# Nanobody recognition of a DUF6922 domain-containing protein

The target is a DUF6922 domain-containing protein from Flavobacteriaceae.

Target sequence: MSKKKLHENHLNPTTFWDVDLNLLDSSKDRDFIIVRVLERGTDAEIQYIETAYSQQEIIASLESTKGVSKKTLNFYKTISL

Starting nanobody, numbered sequentially: QVQLVESGGGSVQAGGSLRLSCAASGSISSFRYKAWFRQAPGKGREGVAVIALNSLYADAVKGRFTISQDNAKNTLYLQMNSLKPEDTAMYYCAAHKSYKVVEDIFSPEEYDYWGQGTQVTVSS

Backbone model:
Amino acid sequence: MSKKKLHENHLNPTTFWDVDLNLLDSSKDRDFIIVRVLERGTDAEIQYIETAYSQQEIIASLESTKGVSKKTLNFYKTISL
Amino acid sequence: QVQLVESGGGSVQAGGSLRLSCAASGSISSFRYKAWFRQAPGKGREGVAVIALNSLYADAVKGRFTISQDNAKNTLYLQMNSLKPEDTAMYYCAAHKSYKVVEDIFSPEEYDYWGQGTQVTVSS
């Protein structure tokens, strides 16, 4: 079963240097995609993620992912009050 | 290139209200964060209110001040109610364009664009 590439037009290979973008699935890999973009993405990628997902979904992904920086998590919790 | 111009400052008795405006020469919706700062004599600039996805306030002004924007008029506002003498300061409009995460959204060092300020004086 091929994974759906819903985000391919919005994701840069340089942000995802360590994975094959063709294998990313927008549902299964959601937390990985969100966290990678919010910590390392371009402004355009970050804007896309903030448009595509609710603030609650973003915070849930950040909280459930090990290794997320305190800076990133605190920022999104702050602007979501 | 982008200019911010504050207006609406003045003198008012304690308990009064003022509404500050900040007109932008470019599209205000293109800024990721917009904020009001204030600076009392002999003190540093402190963040008062920030509008991003939501509106955020310093503790000293919560429930009294409201930040808003009108994209059609390209203007940021600060509605200040129940004013206190301690609110006396020069008030500045500021904006930040990048989508990158910042350490402290209330820190003046995180803002790229600044107005010249408008004075607010609250007498007891």

All structures and binding effects described here were computed, not measured.

## Round 1: L53T/K100R

In the starting nanobody, the first baseline, L53 in CDR2 packed against target Q55 and I79, and K100 in CDR3 formed a salt bridge with target D43. Predicted affinity was essentially unchanged, so the baseline stayed. T53 hydrogen-bonded to the backbone of target S80 and L81, but binder N54 lost its backbone partners and R100 lacked the salt bridge. Gains and losses may have cancelled.

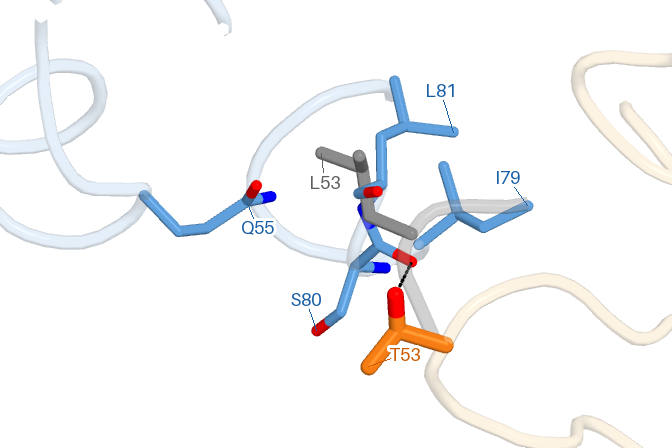
L53T beside target Q55, I79, S80 and L81, with the old side chain gray, the new one orange and the target blue. The close-ups each come from a single predicted structure, whose polar contacts are dashed; only those that persist from model to model count as bonds in the text.

## Round 2: L56N/Y99F/K100R

Binder L56 in CDR2 rested on target T78 and L81. Y99 in CDR3 lay against target D43, I46 and Q47, its backbone hydrogen-bonding to D43, which also paired with binder K100. The combination underperformed in silico and was dropped. No reliable pose emerged to explain why.

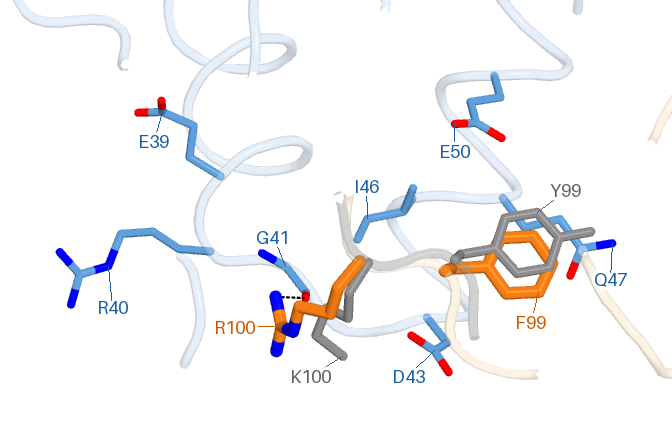
Y99F/K100R with target G41, D43, I46 and Q47.

## Round 3: Y33N/N54Y

Y33 in CDR1 contacted target F75, while N54 in CDR2 hydrogen-bonded to the backbone of target I79 and L81. Predicted affinity decreased sharply, and the pair was rejected. The binding mode was uncertain, but tyrosine may have been unable to reproduce the bonds of asparagine's compact amide.

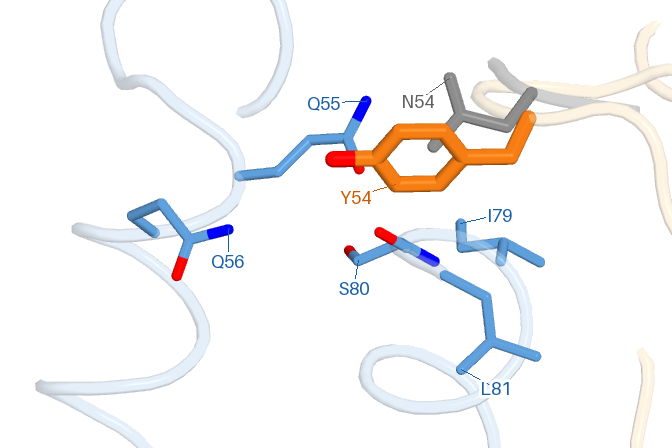
N54Y laid onto the baseline pose, near target I79, S80 and L81.

## Round 4: N54H/K100M

These mutations replaced binder N54, which bonded to the target backbone, and K100, the partner of target D43. They were predicted to be very harmful and were not kept. Methionine cannot form a salt bridge and histidine reshapes the hydrogen bonding, but without a dependable pose either explanation remained speculative.

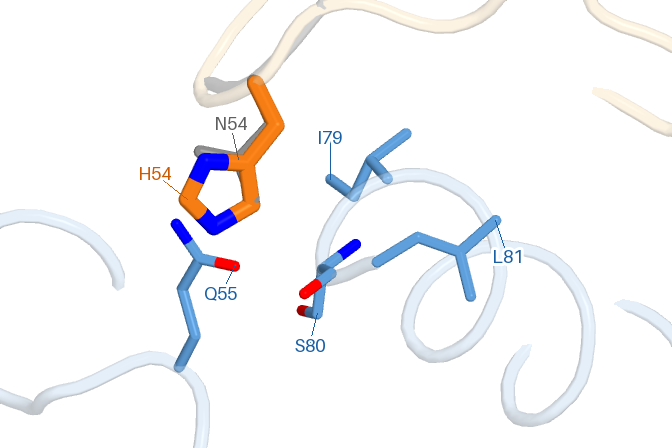
N54H superimposed on the baseline pose, near target I79, S80 and L81.

## Round 5: S98G/Y99F

In CDR3, S98 hydrogen-bonded to target D43, and Y99 packed against target D43, I46 and Q47. The pair was expected to enhance affinity and became the baseline. F99 preserved tyrosine's packing and backbone bond, suggesting that the hydroxyl was dispensable, while G98 only grazed D43. These contacts did not explain the gain.

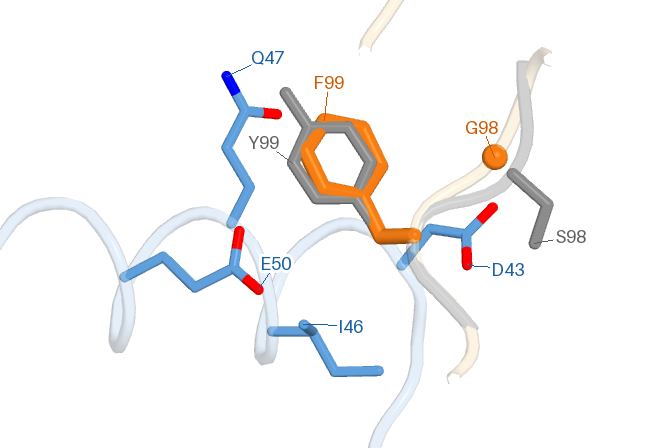
S98G/Y99F with target D43, I46 and Q47.

## Round 6: N54G/L56N/K100R

In this baseline, binder N54 bonded to the backbone of target T78 and S80, L56 packed on T78, and K100 only brushed target G41, T42, D43 and I46. Predicted affinity decreased, and the baseline stood. N56 bonded to the backbone of target S80, and R100 to that of E39, R40 and G41. These additions apparently could not offset the loss of the N54 amide.

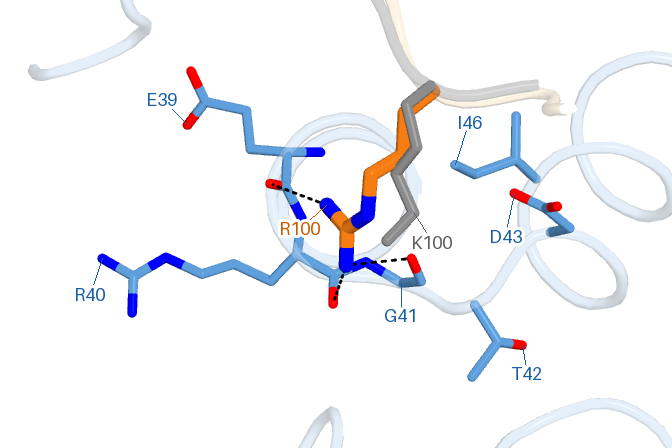
K100R with target E39, R40, G41 and D43.

## Round 7: N54G/L56N/G98S

Binder N54 and L56 lay along target T78 to S80, and G98 made marginal contact with target D43. This variant underperformed in silico and was set aside. G54 and N56 both bonded to the backbone of target S80, while S98 added little. The missing N54 side chain, shared with round 6, was a plausible cause.

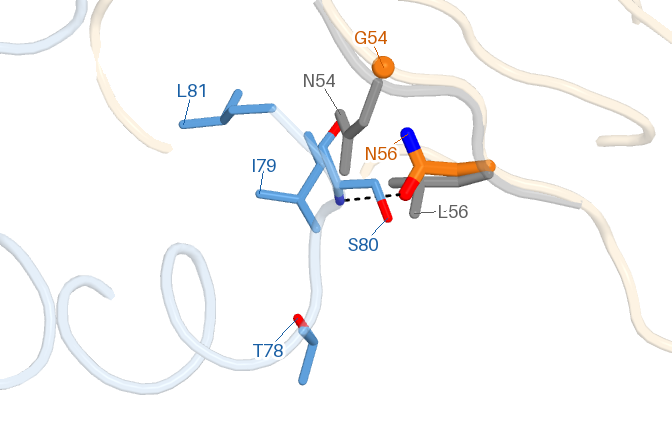
N54G/L56N near target T78, I79, S80 and L81, with the old binder laid onto the new pose.

## Round 8: G98S/E103D

Binder G98 and E103, both in CDR3, skimmed target D43 and K71, respectively. The mutations were expected to reduce affinity and were discarded. Yet S98 hydrogen-bonded to D43, and D103 formed a salt bridge with K71. Binder V101 lost its packing on target T72, which may have mattered more, since exposed polar bonds must compete with water.

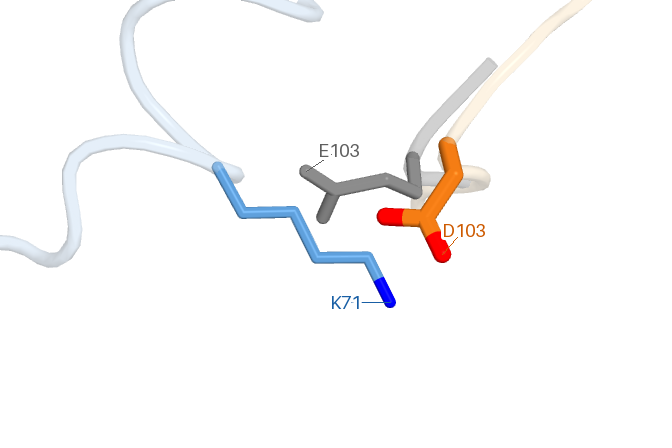
E103D beside target K71.

## Round 9: Y33L/L56V/V101P

Binder Y33 packed against target F75 and I79, L56 against T78, and V101 in CDR3 against K71, T72, F75 and Y76. The triple mutant outperformed the baseline in silico and replaced it. L33 retained F75, P101 retained T72 and F75, and V56 made only glancing contacts. Binder N54 gained a backbone-to-backbone bond with target I79. Proline may have stiffened CDR3 in a suitable shape, although no single mutation could be credited.

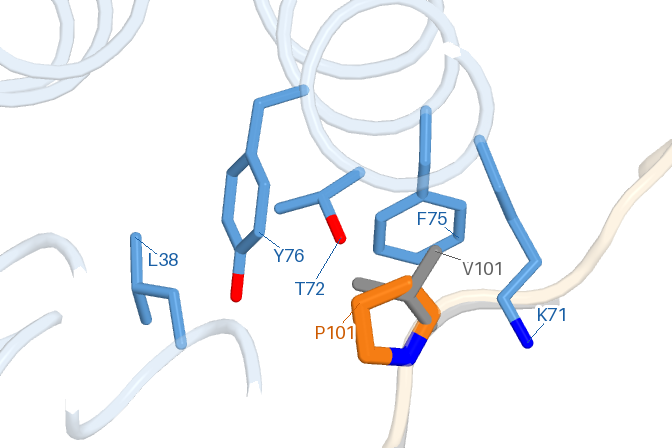
V101P among target K71, T72, F75 and Y76.

## Round 10: V56N/G98S

Binder V56 sat loosely by target T78 and I79, as did G98 by target D43. Predicted affinity increased, and both mutations were carried forward. N56 hydrogen-bonded to the backbone of target T78, and binder N54 regained its bond to L81. S98 remained peripheral, and binder L33 lost contact with target F75. N56 and S98 had both appeared in round 7, so their value may have depended on context, including an intact N54.

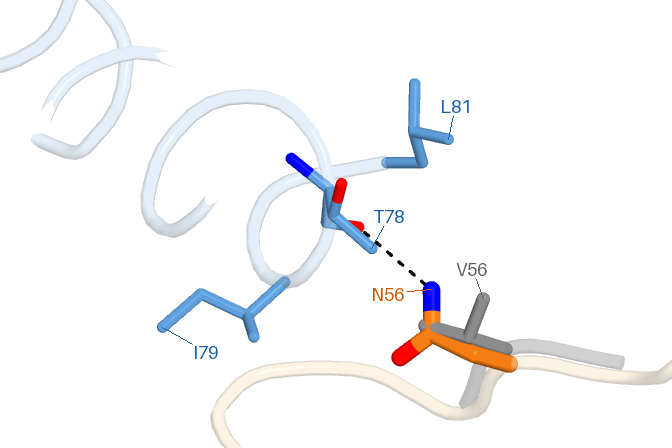
V56N beside target T78, I79 and L81.

## Round 11: R32I/N54R

R32 in CDR1 formed a salt bridge with target E50, packed on F75 and hydrogen-bonded to Y76. Binder N54 bonded to the backbone of target I79, S80 and L81. Replacing both was expected to reduce affinity greatly, so the baseline held. No trustworthy pose was obtained, but isoleucine cannot supply arginine's polar bonds, and arginine probably fitted poorly at position 54.

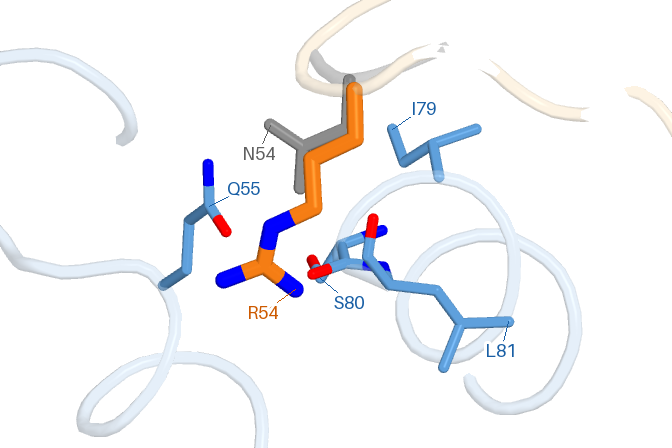
N54R placed on the baseline pose, near target I79, S80 and L81.

## Round 12: R32K/L53Q/F99H

Binder R32 engaged target E50, F75 and Y76, L53 packed on Q55 and I79, and F99 covered D43, I46 and Q47. The set was predicted to be strongly harmful and was abandoned. Its pose was unresolved. Lysine kept the charge but lacked arginine's flat, multiply bonding guanidinium, and the other two mutations made packing residues more polar. Any of these could have contributed.

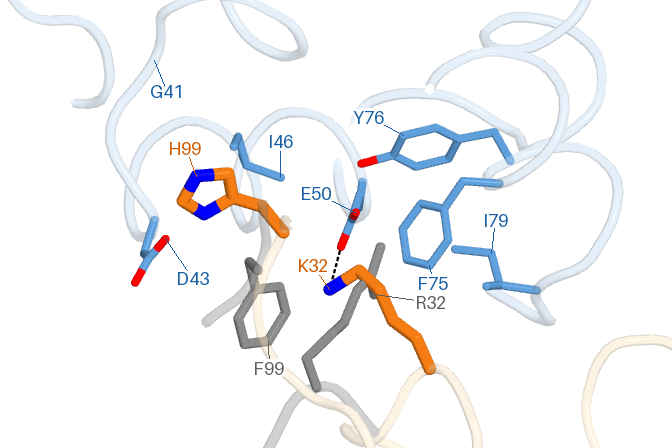
R32K/F99H with target D43, I46, E50, F75 and Y76.

## Round 13: R32Y/E103Y

Binder R32 paired with target E50, and E103 rested against target K71. Predicted affinity fell steeply, leaving the baseline in place. Y32 still touched F75 and hydrogen-bonded to E50, but the salt bridge and the bond to target Y76 were gone. Y103 still packed on K71. Removing charges that complemented the target probably cost more than the rings returned.

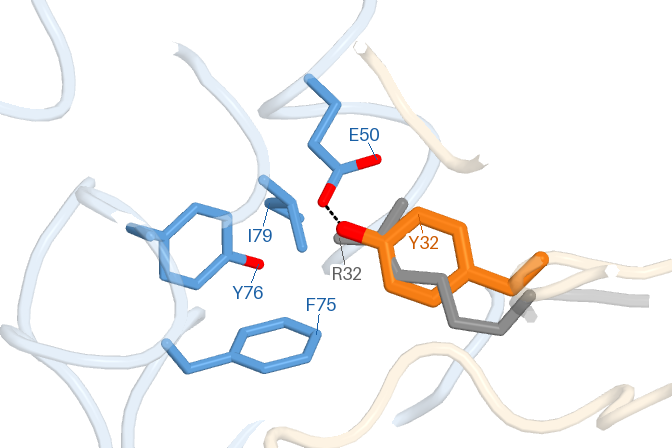
R32Y with target E50, F75 and Y76.

## Round 14: K97H/F99A

K97 in CDR3 scarcely reached target D43, whereas F99 packed against D43, I46 and Q47. This pair underperformed badly in silico and was not adopted. H97 remained marginal. A99 kept the backbone bond to D43 but lost Q47, suggesting that the ring's bulk mattered in addition to that bond.

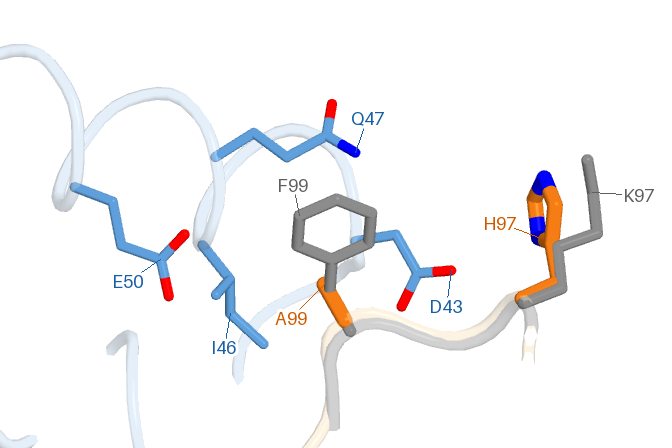
K97H/F99A with target D43, I46 and Q47.

## Round 15: F99R/P101M/V102I

Along CDR3, F99 lay on target D43, I46 and Q47, P101 on K71, T72 and F75, and V102 on F75. A large decrease in predicted affinity ruled out the variant. No convincing pose was found, though losing both the aromatic ring and proline's constraint could have disrupted the loop's fit.

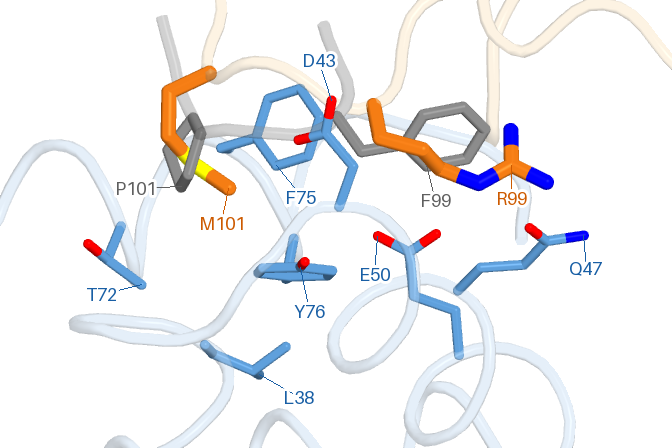
F99R/P101M with target D43, Q47, T72 and F75.

## Round 16: N54G/I105T

Binder N54 bonded to the backbone of target I79, S80 and L81, and I105 in CDR3 packed against F75, T78 and I79. The mutations were predicted to be harmful and were declined. G54 kept only the backbone-to-backbone bond with I79, and T105 touched only F75. Both the lost hydrogen bonds and the reduced hydrophobic cover probably contributed.

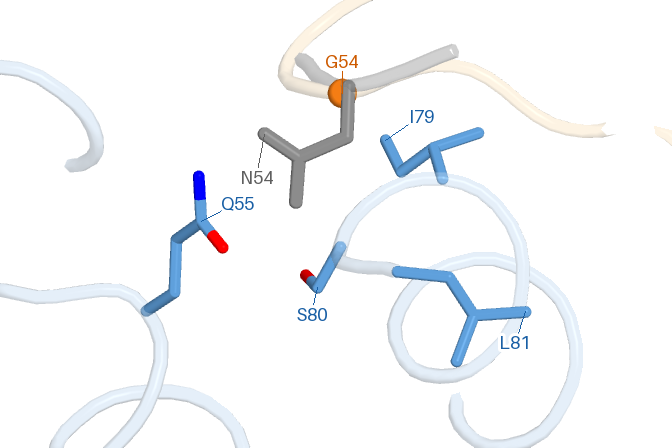
N54G near target I79, S80 and L81.

## What the target wants from a binder

The best design came from round 10. It carried Y33L/L56N/Y99F/V101P, with S98 restored, and far outperformed the starting nanobody in silico.

Final sequence: QVQLVESGGGSVQAGGSLRLSCAASGSISSFRLKAWFRQAPGKGREGVAVIALNSNYADAVKGRFTISQDNAKNTLYLQMNSLKPEDTAMYYCAAHKSFKPVEDIFSPEEYDYWGQGTQVTVSS

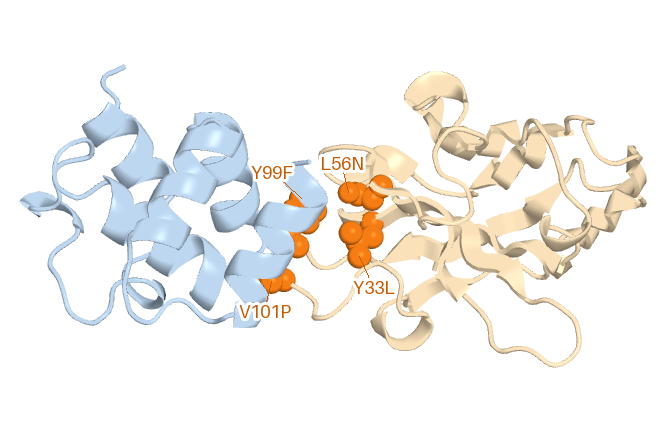
The final complex, with the target pale blue, the binder pale orange and the side chains that differ from the start as orange spheres.

The predictions favored arginine at binder position 32, reaching target E50, F75 and Y76, and asparagine at 54, bonding to the backbone of target I79 to L81. With N54 present, a second asparagine at 56 suited the backbone of target T78. Position 99 appeared to need an aromatic ring, phenylalanine or tyrosine, over target D43, I46 and Q47. Nonpolar binder residues P101, V102 and I105 covered the helix around target F75, while A52 and L53 met target I79.

The predictions disfavored every variant that replaced R32 or N54, or put alanine, histidine or arginine at 99, although other mutations always accompanied those changes. They also cautioned against giving up these anchors or hydrophobic packing for extra polar bonds at the edge of the interface.